A serine at the start of a helix, between an aspartate and a phenylalanine, was the landmark of this site on an acyl carrier protein from Desulfoluna. The binder was an antibody Fv. Nothing here was measured: structures and binding outcomes were all computed.

Target sequence: MTMEPVNTGDQPGKGFDGDNTIAFRKKEIQEALLEFITRNFMVERSDIKLDLSMIDEGIIDSFGLVEIVTFMESAFDMEVADDDMNRDNFGSVLKIVDYIHRQTDTDIPIRAVT

Starting design: VH: QVQLQESGPGLVKPSETLSLTCTVSGGSITSKKVQWGWIRQPPGKGLEWIGSILGEDFTDYNPSLKSRVTISVDTSKNQFSLKMNSMTAADTAVYYCARSSFEYDPDSYRLIYAIFGYWGQGTLVTVSS VL: QSALTQPPSVSGAPGQRVAISCTGSSANIGAGYAVHWYQQLPRTAPKLLIYGNNKRPSGVPDRFSGSQSGTSASLVITGLQPEDEADYFCQSYDSSLLAQVFGTGTKVTVL

A model of the two together, with the target as the first chain:
Amino acid sequence: MTMEPVNTGDQPGKGFDGDNTIAFRKKEIQEALLEFITRNFMVERSDIKLDLSMIDEGIIDSFGLVEIVTFMESAFDMEVADDDMNRDNFGSVLKIVDYIHRQTDTDIPIRAVT
Amino acid sequence: QVQLQESGPGLVKPSETLSLTCTVSGGSITSKKVQWGWIRQPPGKGLEWIGSILGEDFTDYNPSLKSRVTISVDTSKNQFSLKMNSMTAADTAVYYCARSSFEYDPDSYRLIYAIFGYWGQGTLVTVSS
Amino acid sequence: QSALTQPPSVSGAPGQRVAISCTGSSANIGAGYAVHWYQQLPRTAPKLLIYGNNKRPSGVPDRFSGSQSGTSASLVITGLQPEDEADYFCQSYDSSLLAQVFGTGTKVTVL
Repeated sequence: MTMEPVNTGDQPGKGFDGDNTIAFRKKEIQEALLEFITRNFMVERSDIKLDLSMIDEGIIDSFGLVEIVTFMESAFDMEVADDDMNRDNFGSVLKIVDYIHRQTDTDIPIRAVT
Repeated sequence: QVQLQESGPGLVKPSETLSLTCTVSGGSITSKKVQWGWIRQPPGKGLEWIGSILGEDFTDYNPSLKSRVTISVDTSKNQFSLKMNSMTAADTAVYYCARSSFEYDPDSYRLIYAIFGYWGQGTLVTVSS
Repeated sequence: QSALTQPPSVSGAPGQRVAISCTGSSANIGAGYAVHWYQQLPRTAPKLLIYGNNKRPSGVPDRFSGSQSGTSASLVITGLQPEDEADYFCQSYDSSLLAQVFGTGTKVTVL
């Protein structure tokens, strides 16, 4: 049985505050990214360590990273700035998810890319 | 406008480390829509890709050379560099630095990658005792 | 040996047509990775001639054309001129190596 939070006349806490909304959106971003990676590079999700560098792990090379950037720009309607393409932003799946979220931290819906 | 120039020693002793630098002018080394590469050519022979760097952090190396090659960027000097350990006579070649780009092809829905549009003039490195 | 094989040489008289093959595999050209072509005049750096199988950069004459089919690519030079005497190299990505590979090279001789 799922319980929905109840607003009692002031702005009571929803069952999901701003932190839960951020976690849900990041989860959507992560799912879209992992679907692209597994389909495009023909790898299994179990092969991807979310907190490790895919290049260092040998999952992809920089060609693969450029393909990911091209996907991100289309799927999330964003532009990756020159200064942003570094290990702090692109050094793992989790870092890429955080970067996408920071660059698209708006009400704009995530688009599926076919 | 973009120009590349190799610099470094023309003569290296066997087992020593080659260190080459490519100076970029007419464009920023930190442009993330391009890669910076090293390609070599033994005298009278073909071209061999050594490796490339994307941005400051993402390097790719030819698997045949990977154990002894390091490519790096110095953004303050607008330069990128090649270090190659354990040099032998087989490493005697002209060494080129180059800039590659990529573009999306809307006709094939594929990324066109590693388009080496700009080359340095090359520097001969001889490995001799 | 090389993942991309080219004939060592081809020749033609001025005004003639020559074709240079670049034979790859299912790991490179056959996987749909684009082919680039470079012209190397004597004692000079390579110059981009064709990219993306068939695209000419600005300044390359339209007598140079490229094509790709299956696991192979071809560079065609029509109206052959003396200044076309050079070495020609194809290039593609090889997904089994995770590497850029250059062809073995073809010397074009103008008779």

Numbering runs sequentially along each chain. Binder residues are marked heavy or light, and all others belong to the target. The landmark serine, S62, was hydrogen-bonded by heavy Q35, D60 and Y113. Each design was compared with the parent sequence, meaning the best one up to that point.

The first design combined heavy D57L+D60V+F102V with light Y93R. Heavy D57 had hydrogen-bonded to R87, heavy D60 to S62 and light Y93 to D61, while heavy F102 lay against V66. Upon these swaps, the complex was predicted to form far less readily. No reliable placement emerged, plausibly because aliphatic side chains cannot replace an aspartate's hydrogen bonds.

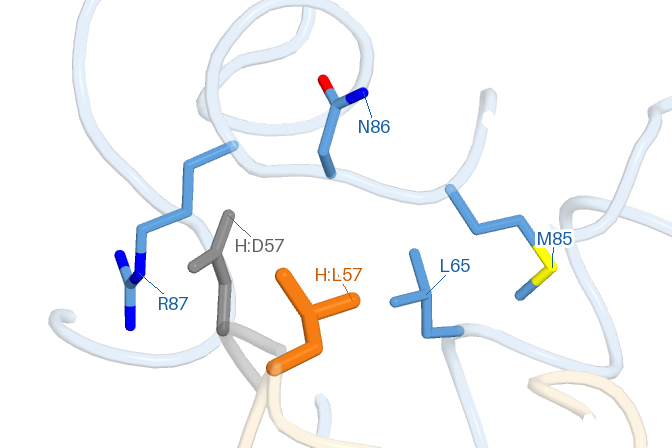
Heavy D57L near target L65, M85, N86 and R87, with the old side chain gray, the new one orange and target residues blue. These views use one predicted model apiece and draw its polar contacts as dashes; the text counts only contacts that most of the models share.

Next came heavy T30S+G55L+L111F. Only heavy L111 had made steady contact, with F63, V66 and E67. With these swaps adopted, the target was predicted to be held more tightly, and this became the parent sequence. Heavy L55 now rested on M85, heavy F111 reached T70 and heavy S30 grazed D82. Heavy K32 gained a salt bridge to E73 and a hydrogen bond to the V80 backbone, although light Y33 left F63. Covering the greasy methionine may have helped, but no swap was isolated.

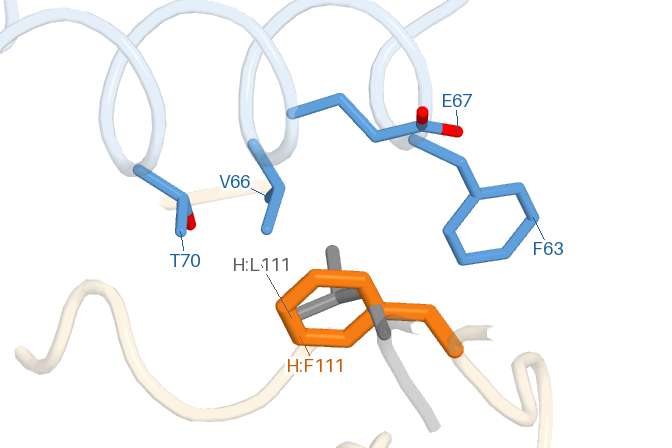
Heavy L111F beside target F63, V66, E67 and T70.

Heavy D57G+D60H+S108Y replaced the aspartates bonded to R87 and S62, along with a serine that had no steady contact. Introducing them brought a steep decline in predicted binding, and the binder could not be placed with confidence. Glycine offers no side chain to R87, and histidine may have been too bulky beside S62.

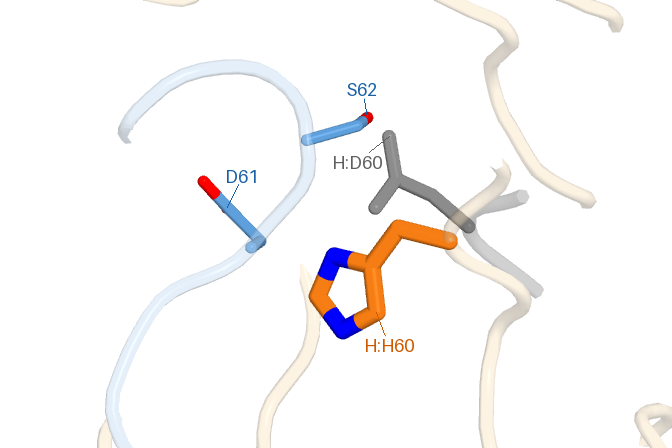
Heavy D60H beside target D61 and S62.

Heavy E56Y+D57Y+F58N rewrote part of CDR-H2. Heavy E56 had no steady partner, heavy D57 met N86 and R87, and heavy F58 nestled among I55, L65, M85, N86 and F90. Here is what the swaps did: they sharply lowered predicted affinity. The binder sat differently, with heavy Y57 against S62 and V66, and heavy Y56 and N58 unengaged. A small amide was probably a poor substitute for a ring in that largely hydrophobic patch.

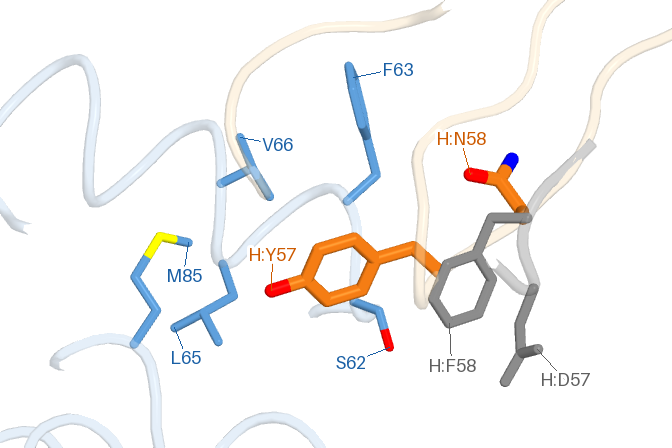
Heavy D57Y+F58N with target S62, F63, L65, V66 and M85, the old binder overlaid on the new pose.

In heavy S30K+K32D+D60T+Y113G, heavy S30 had grazed D82, and heavy K32 had engaged E73, V80, D82 and M85. Heavy D60 had bonded to S62, and heavy Y113 had contacted F63 and E67. Upon these changes, the modelled complex formed much less readily. The pose shifted, heavy D32 faced the like charge of D82, and heavy G113 only brushed the tyrosine's former partners. Heavy K30 found a salt bridge to D83 and heavy T60 kept the bonds to S62, but charge repulsion and the missing ring likely outweighed both.

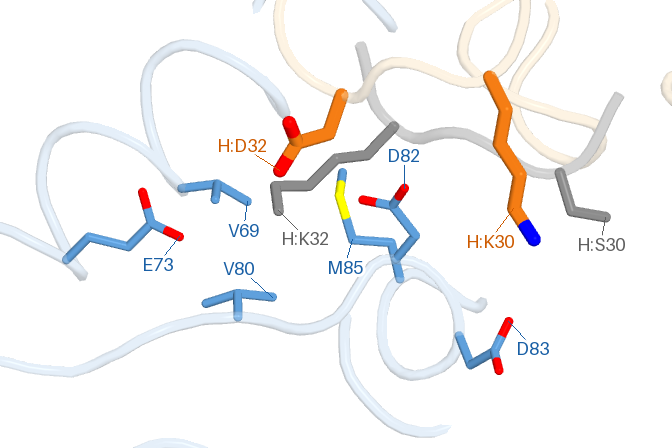
Heavy K32D+S30K near target V69, E73, V80, D82, D83 and M85.

Heavy S31T+L55F+D57G altered a serine at the edge of D82, the leucine on M85 and the aspartate on N86 and R87. Were these adopted, the target would be held far more weakly, by the prediction. Heavy T31 still skimmed D82, and heavy F55 spread across L65, M85, N86, R87 and F90. However, heavy F58 lost M85 and N86, and heavy G57 left R87. The new ring may have competed with its neighbor for the same surface, while the glycine gave up polar anchoring.

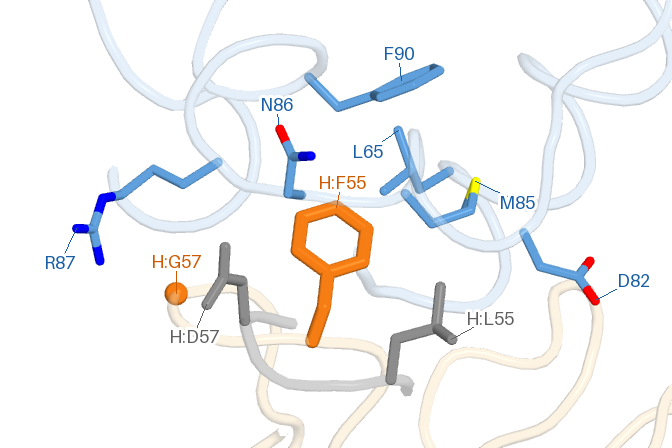
Heavy L55F+D57G near target L65, D82, M85, N86, R87 and F90.

Heavy Q35H+F102Y+A114G followed. Heavy Q35 had bonded to S62 and touched F63, heavy F102 lay on V66, and heavy A114 just reached F63. Introducing the trio gave an improvement in predicted binding, and it was carried forward as the parent sequence. Each new residue kept its predecessor's contacts, so those alone did not explain the gain. Small adjustments nearby may have contributed: heavy F111 picked up E67 and light Y93 engaged D61 and F63, though the backbone of heavy D57 lost its bond to R87.

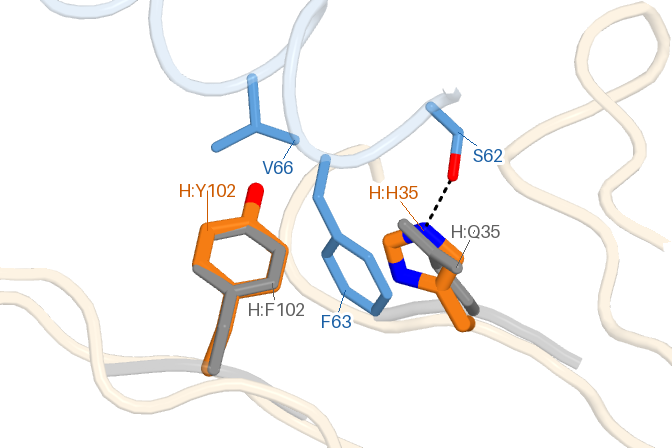
Heavy Q35H+F102Y beside target S62, F63 and V66.

Heavy S31R+K32L+D57G+Y102D replaced the serine near D82, the lysine now salt-bridged to both E73 and D82, the aspartate on R87 and the tyrosine on V66. The effect was to lower predicted affinity greatly, leaving no trustworthy pose. Leucine could not pair with the acidic residues, and an aspartate would be ill suited to covering a valine, though neither was tested alone.

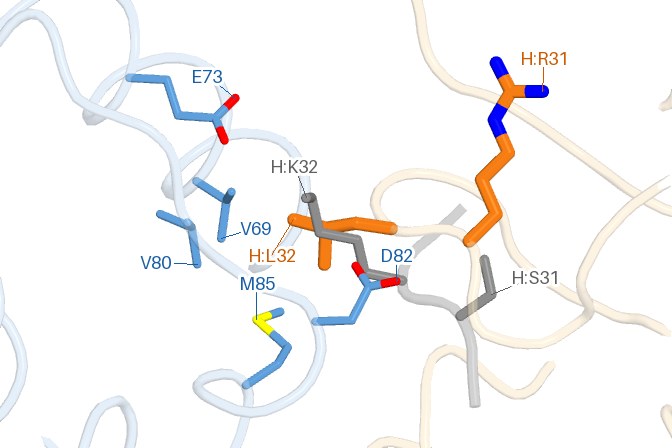
Heavy K32L+S31R near target V69, E73, V80, D82 and M85.

Heavy K32L+D57N+D60I+F111Y changed the same lysine, the aspartates at R87 and S62, and the ring lying on E67 and T70. Upon these swaps, the complex was expected to form far less readily. Its geometry was uncertain. The asparagine and tyrosine were conservative, so suspicion fell more on the two aliphatic residues that replaced hydrogen-bonding side chains.

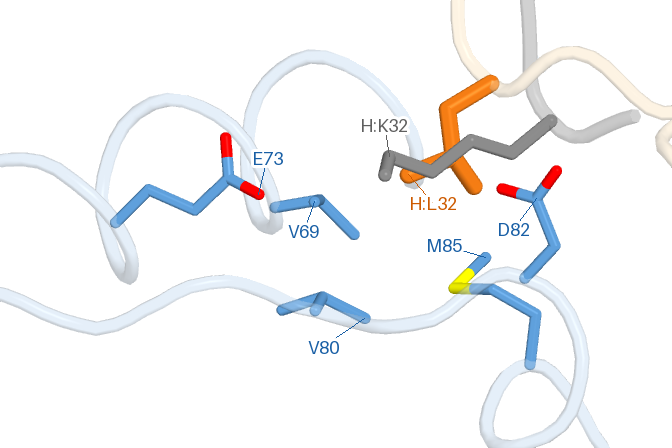
Heavy K32L near target V69, E73, V80, D82 and M85.

In heavy L55V+F58S+D60Y+Y113V, the outgoing residues were the leucine on M85, the phenylalanine against I55, L65, M85 and N86, the aspartate at S62 and the tyrosine on F63 and E67. With this set in place, the predicted hold on the target was much weaker. No dependable pose was found. Shrinking the hydrophobic side chains probably left gaps, while a tyrosine may have crowded S62.

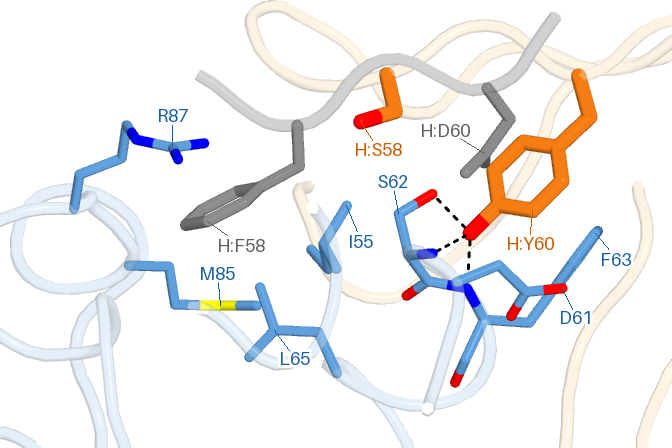
Heavy F58S+D60Y near target I55, D61, S62, F63, L65, M85 and R87.

Heavy D60S+Y102F+F111L changed the aspartate that bonded to S62 while sitting near the like charge of D61. It also restored the starting residues in place of the rings on V66 and on E67 and T70. Introducing these swaps produced a decline in predicted binding. Heavy S60 touched D61 and F63 and bonded to the S62 side chain, but not its backbone. Heavy F102 stayed on V66, heavy L111 traded T70 for V66, and heavy K32 lost its bonds to D82. Any relief of charge repulsion apparently did not cover the losses.

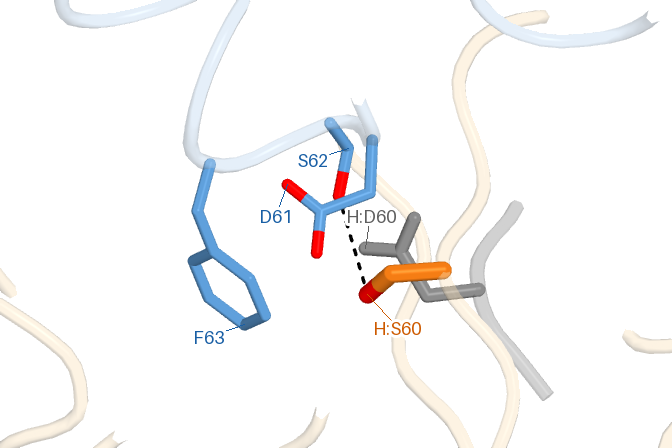
Heavy D60S beside target D61, S62 and F63.

Heavy E103D+Y113R was paired with light Y93S+A99G. Heavy Y113 had contacted F63 and E67, light Y93 had bonded to D61 and touched F63, and the other two had no steady partners. What this did was lower the computed affinity. Heavy R113 formed salt bridges to D61 and E67 and stayed against F63. Light S93 lost contact, light G99 merely brushed D61 and heavy D103 remained unengaged. Losing the light-chain tyrosine may have cost more than the new charge pairs returned.

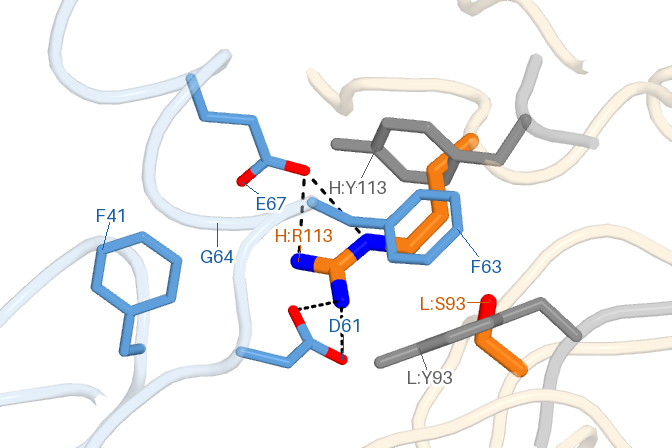
Heavy Y113R and light Y93S near target F41, D61, F63, G64 and E67.

Heavy K33N+T59K+Y104I+Y113R again replaced the tyrosine on F63 and E67, this time with three residues lacking steady contacts. Upon these swaps, the complex was predicted to form more readily, and the design became the parent sequence. Heavy R113 bridged to D61 and lay against F63, which heavy Y102 and F111 also reached. Heavy K59 grazed I55, heavy I104 grazed T70 and heavy N33 had no steady partner. Heavy K32 lost its salt bridge to D82 but settled against V80. Arginine plausibly suited this acidic spot when light Y93 was retained, although the accompanying swaps could share the credit.

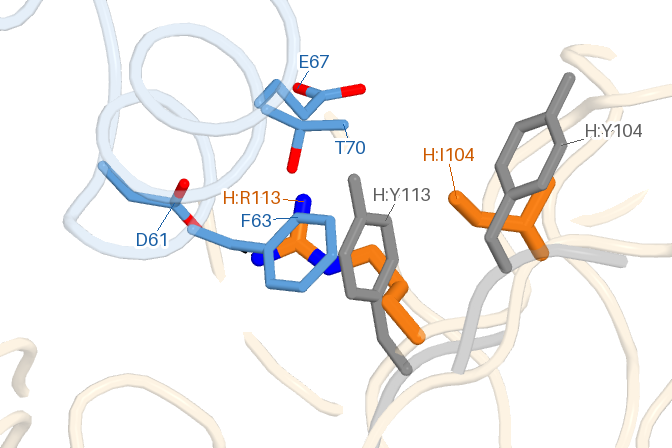
Heavy Y113R+Y104I near target D61, F63, E67 and T70.

Heavy S30D+K32A+L54V+F58L altered the serine near D82, the lysine along V69, V80 and M85, the leucine on S62 and the phenylalanine spanning I55, L65 and M85 through R87. Had these been adopted, the predicted grip would have been far weaker. The binder found no convincing position. Smaller side chains probably underfilled the interface, and the added aspartate may have been repelled by D82.

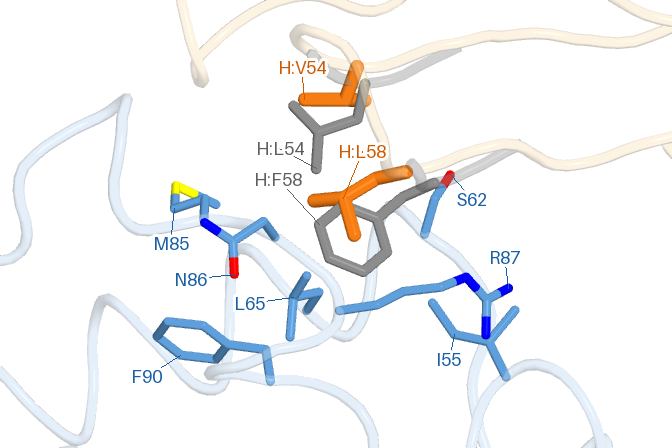
Heavy F58L+L54V near target I55, S62, L65, M85, N86, R87 and F90.

Heavy S31R+H35Y+R113E replaced the serine bordering D82, the histidine on S62 and F63, and the arginine paired with D61. Introducing them led to a large decline in predicted binding. The binder moved to another surface, with heavy R31 bonding to the D17 and G18 backbones, heavy Y35 against K27 and heavy E113 salt-bridged to it. A glutamate facing D61 and a larger ring at S62 likely disfavored the original site.

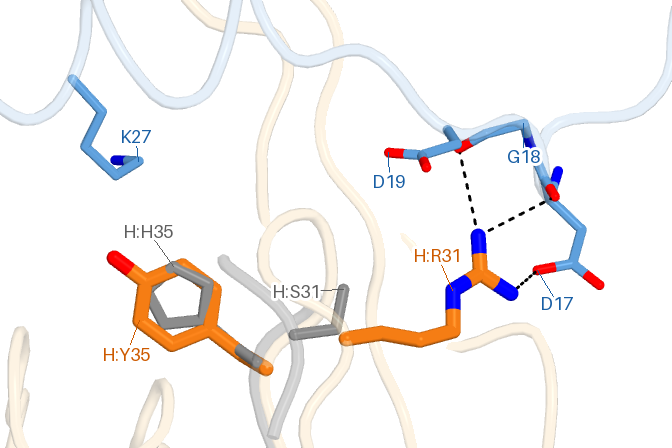
Heavy S31R+H35Y with target D17, G18, D19 and K27, the old binder overlaid on the new pose.

The best design overall carried heavy T30S+K33N+Q35H+G55L+T59K+F102Y+Y104I+L111F+Y113R+A114G and an unchanged light chain. It was predicted to bind far better than the start, with a confidently modelled interface.

Final design: VH: QVQLQESGPGLVKPSETLSLTCTVSGGSISSKNVHWGWIRQPPGKGLEWIGSILLEDFKDYNPSLKSRVTISVDTSKNQFSLKMNSMTAADTAVYYCARSSYEIDPDSYRFIRGIFGYWGQGTLVTVSS VL: QSALTQPPSVSGAPGQRVAISCTGSSANIGAGYAVHWYQQLPRTAPKLLIYGNNKRPSGVPDRFSGSQSGTSASLVITGLQPEDEADYFCQSYDSSLLAQVFGTGTKVTVL

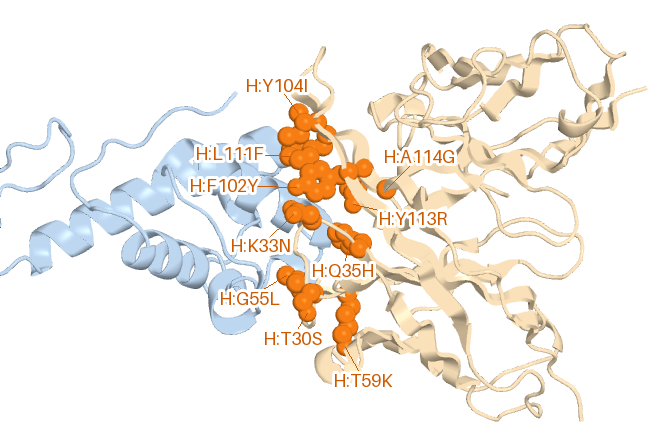
The final complex, with the target pale blue, the binder pale orange and side chains that differ from the start as orange spheres.

Because swaps always came in groups, these preferences are inferences. Around S62, the predictions favored compact hydrogen-bonding residues, heavy H35 and D60, with heavy L54 alongside. At heavy 60, serine and threonine still bonded to S62, whereas designs with aliphatic or ring side chains lost a reliable pose. D61 was best met by heavy R113 together with light Y93, and the helix face of F63, V66, E67 and T70 by aromatic rings at heavy 102 and 111.

On the other side of the site, the predictions favored phenylalanine at heavy 58 against I55 and L65, leucine at heavy 55 on M85, aspartate at heavy 57 against N86 and R87, and lysine at heavy 32 reaching the V80 backbone. Every design that replaced heavy K32, D57 or F58 was predicted to be far worse. The predictions argued against shrinking those anchors, stripping the hydrogen bonds around S62, or adding negative charge opposite D61 or D82.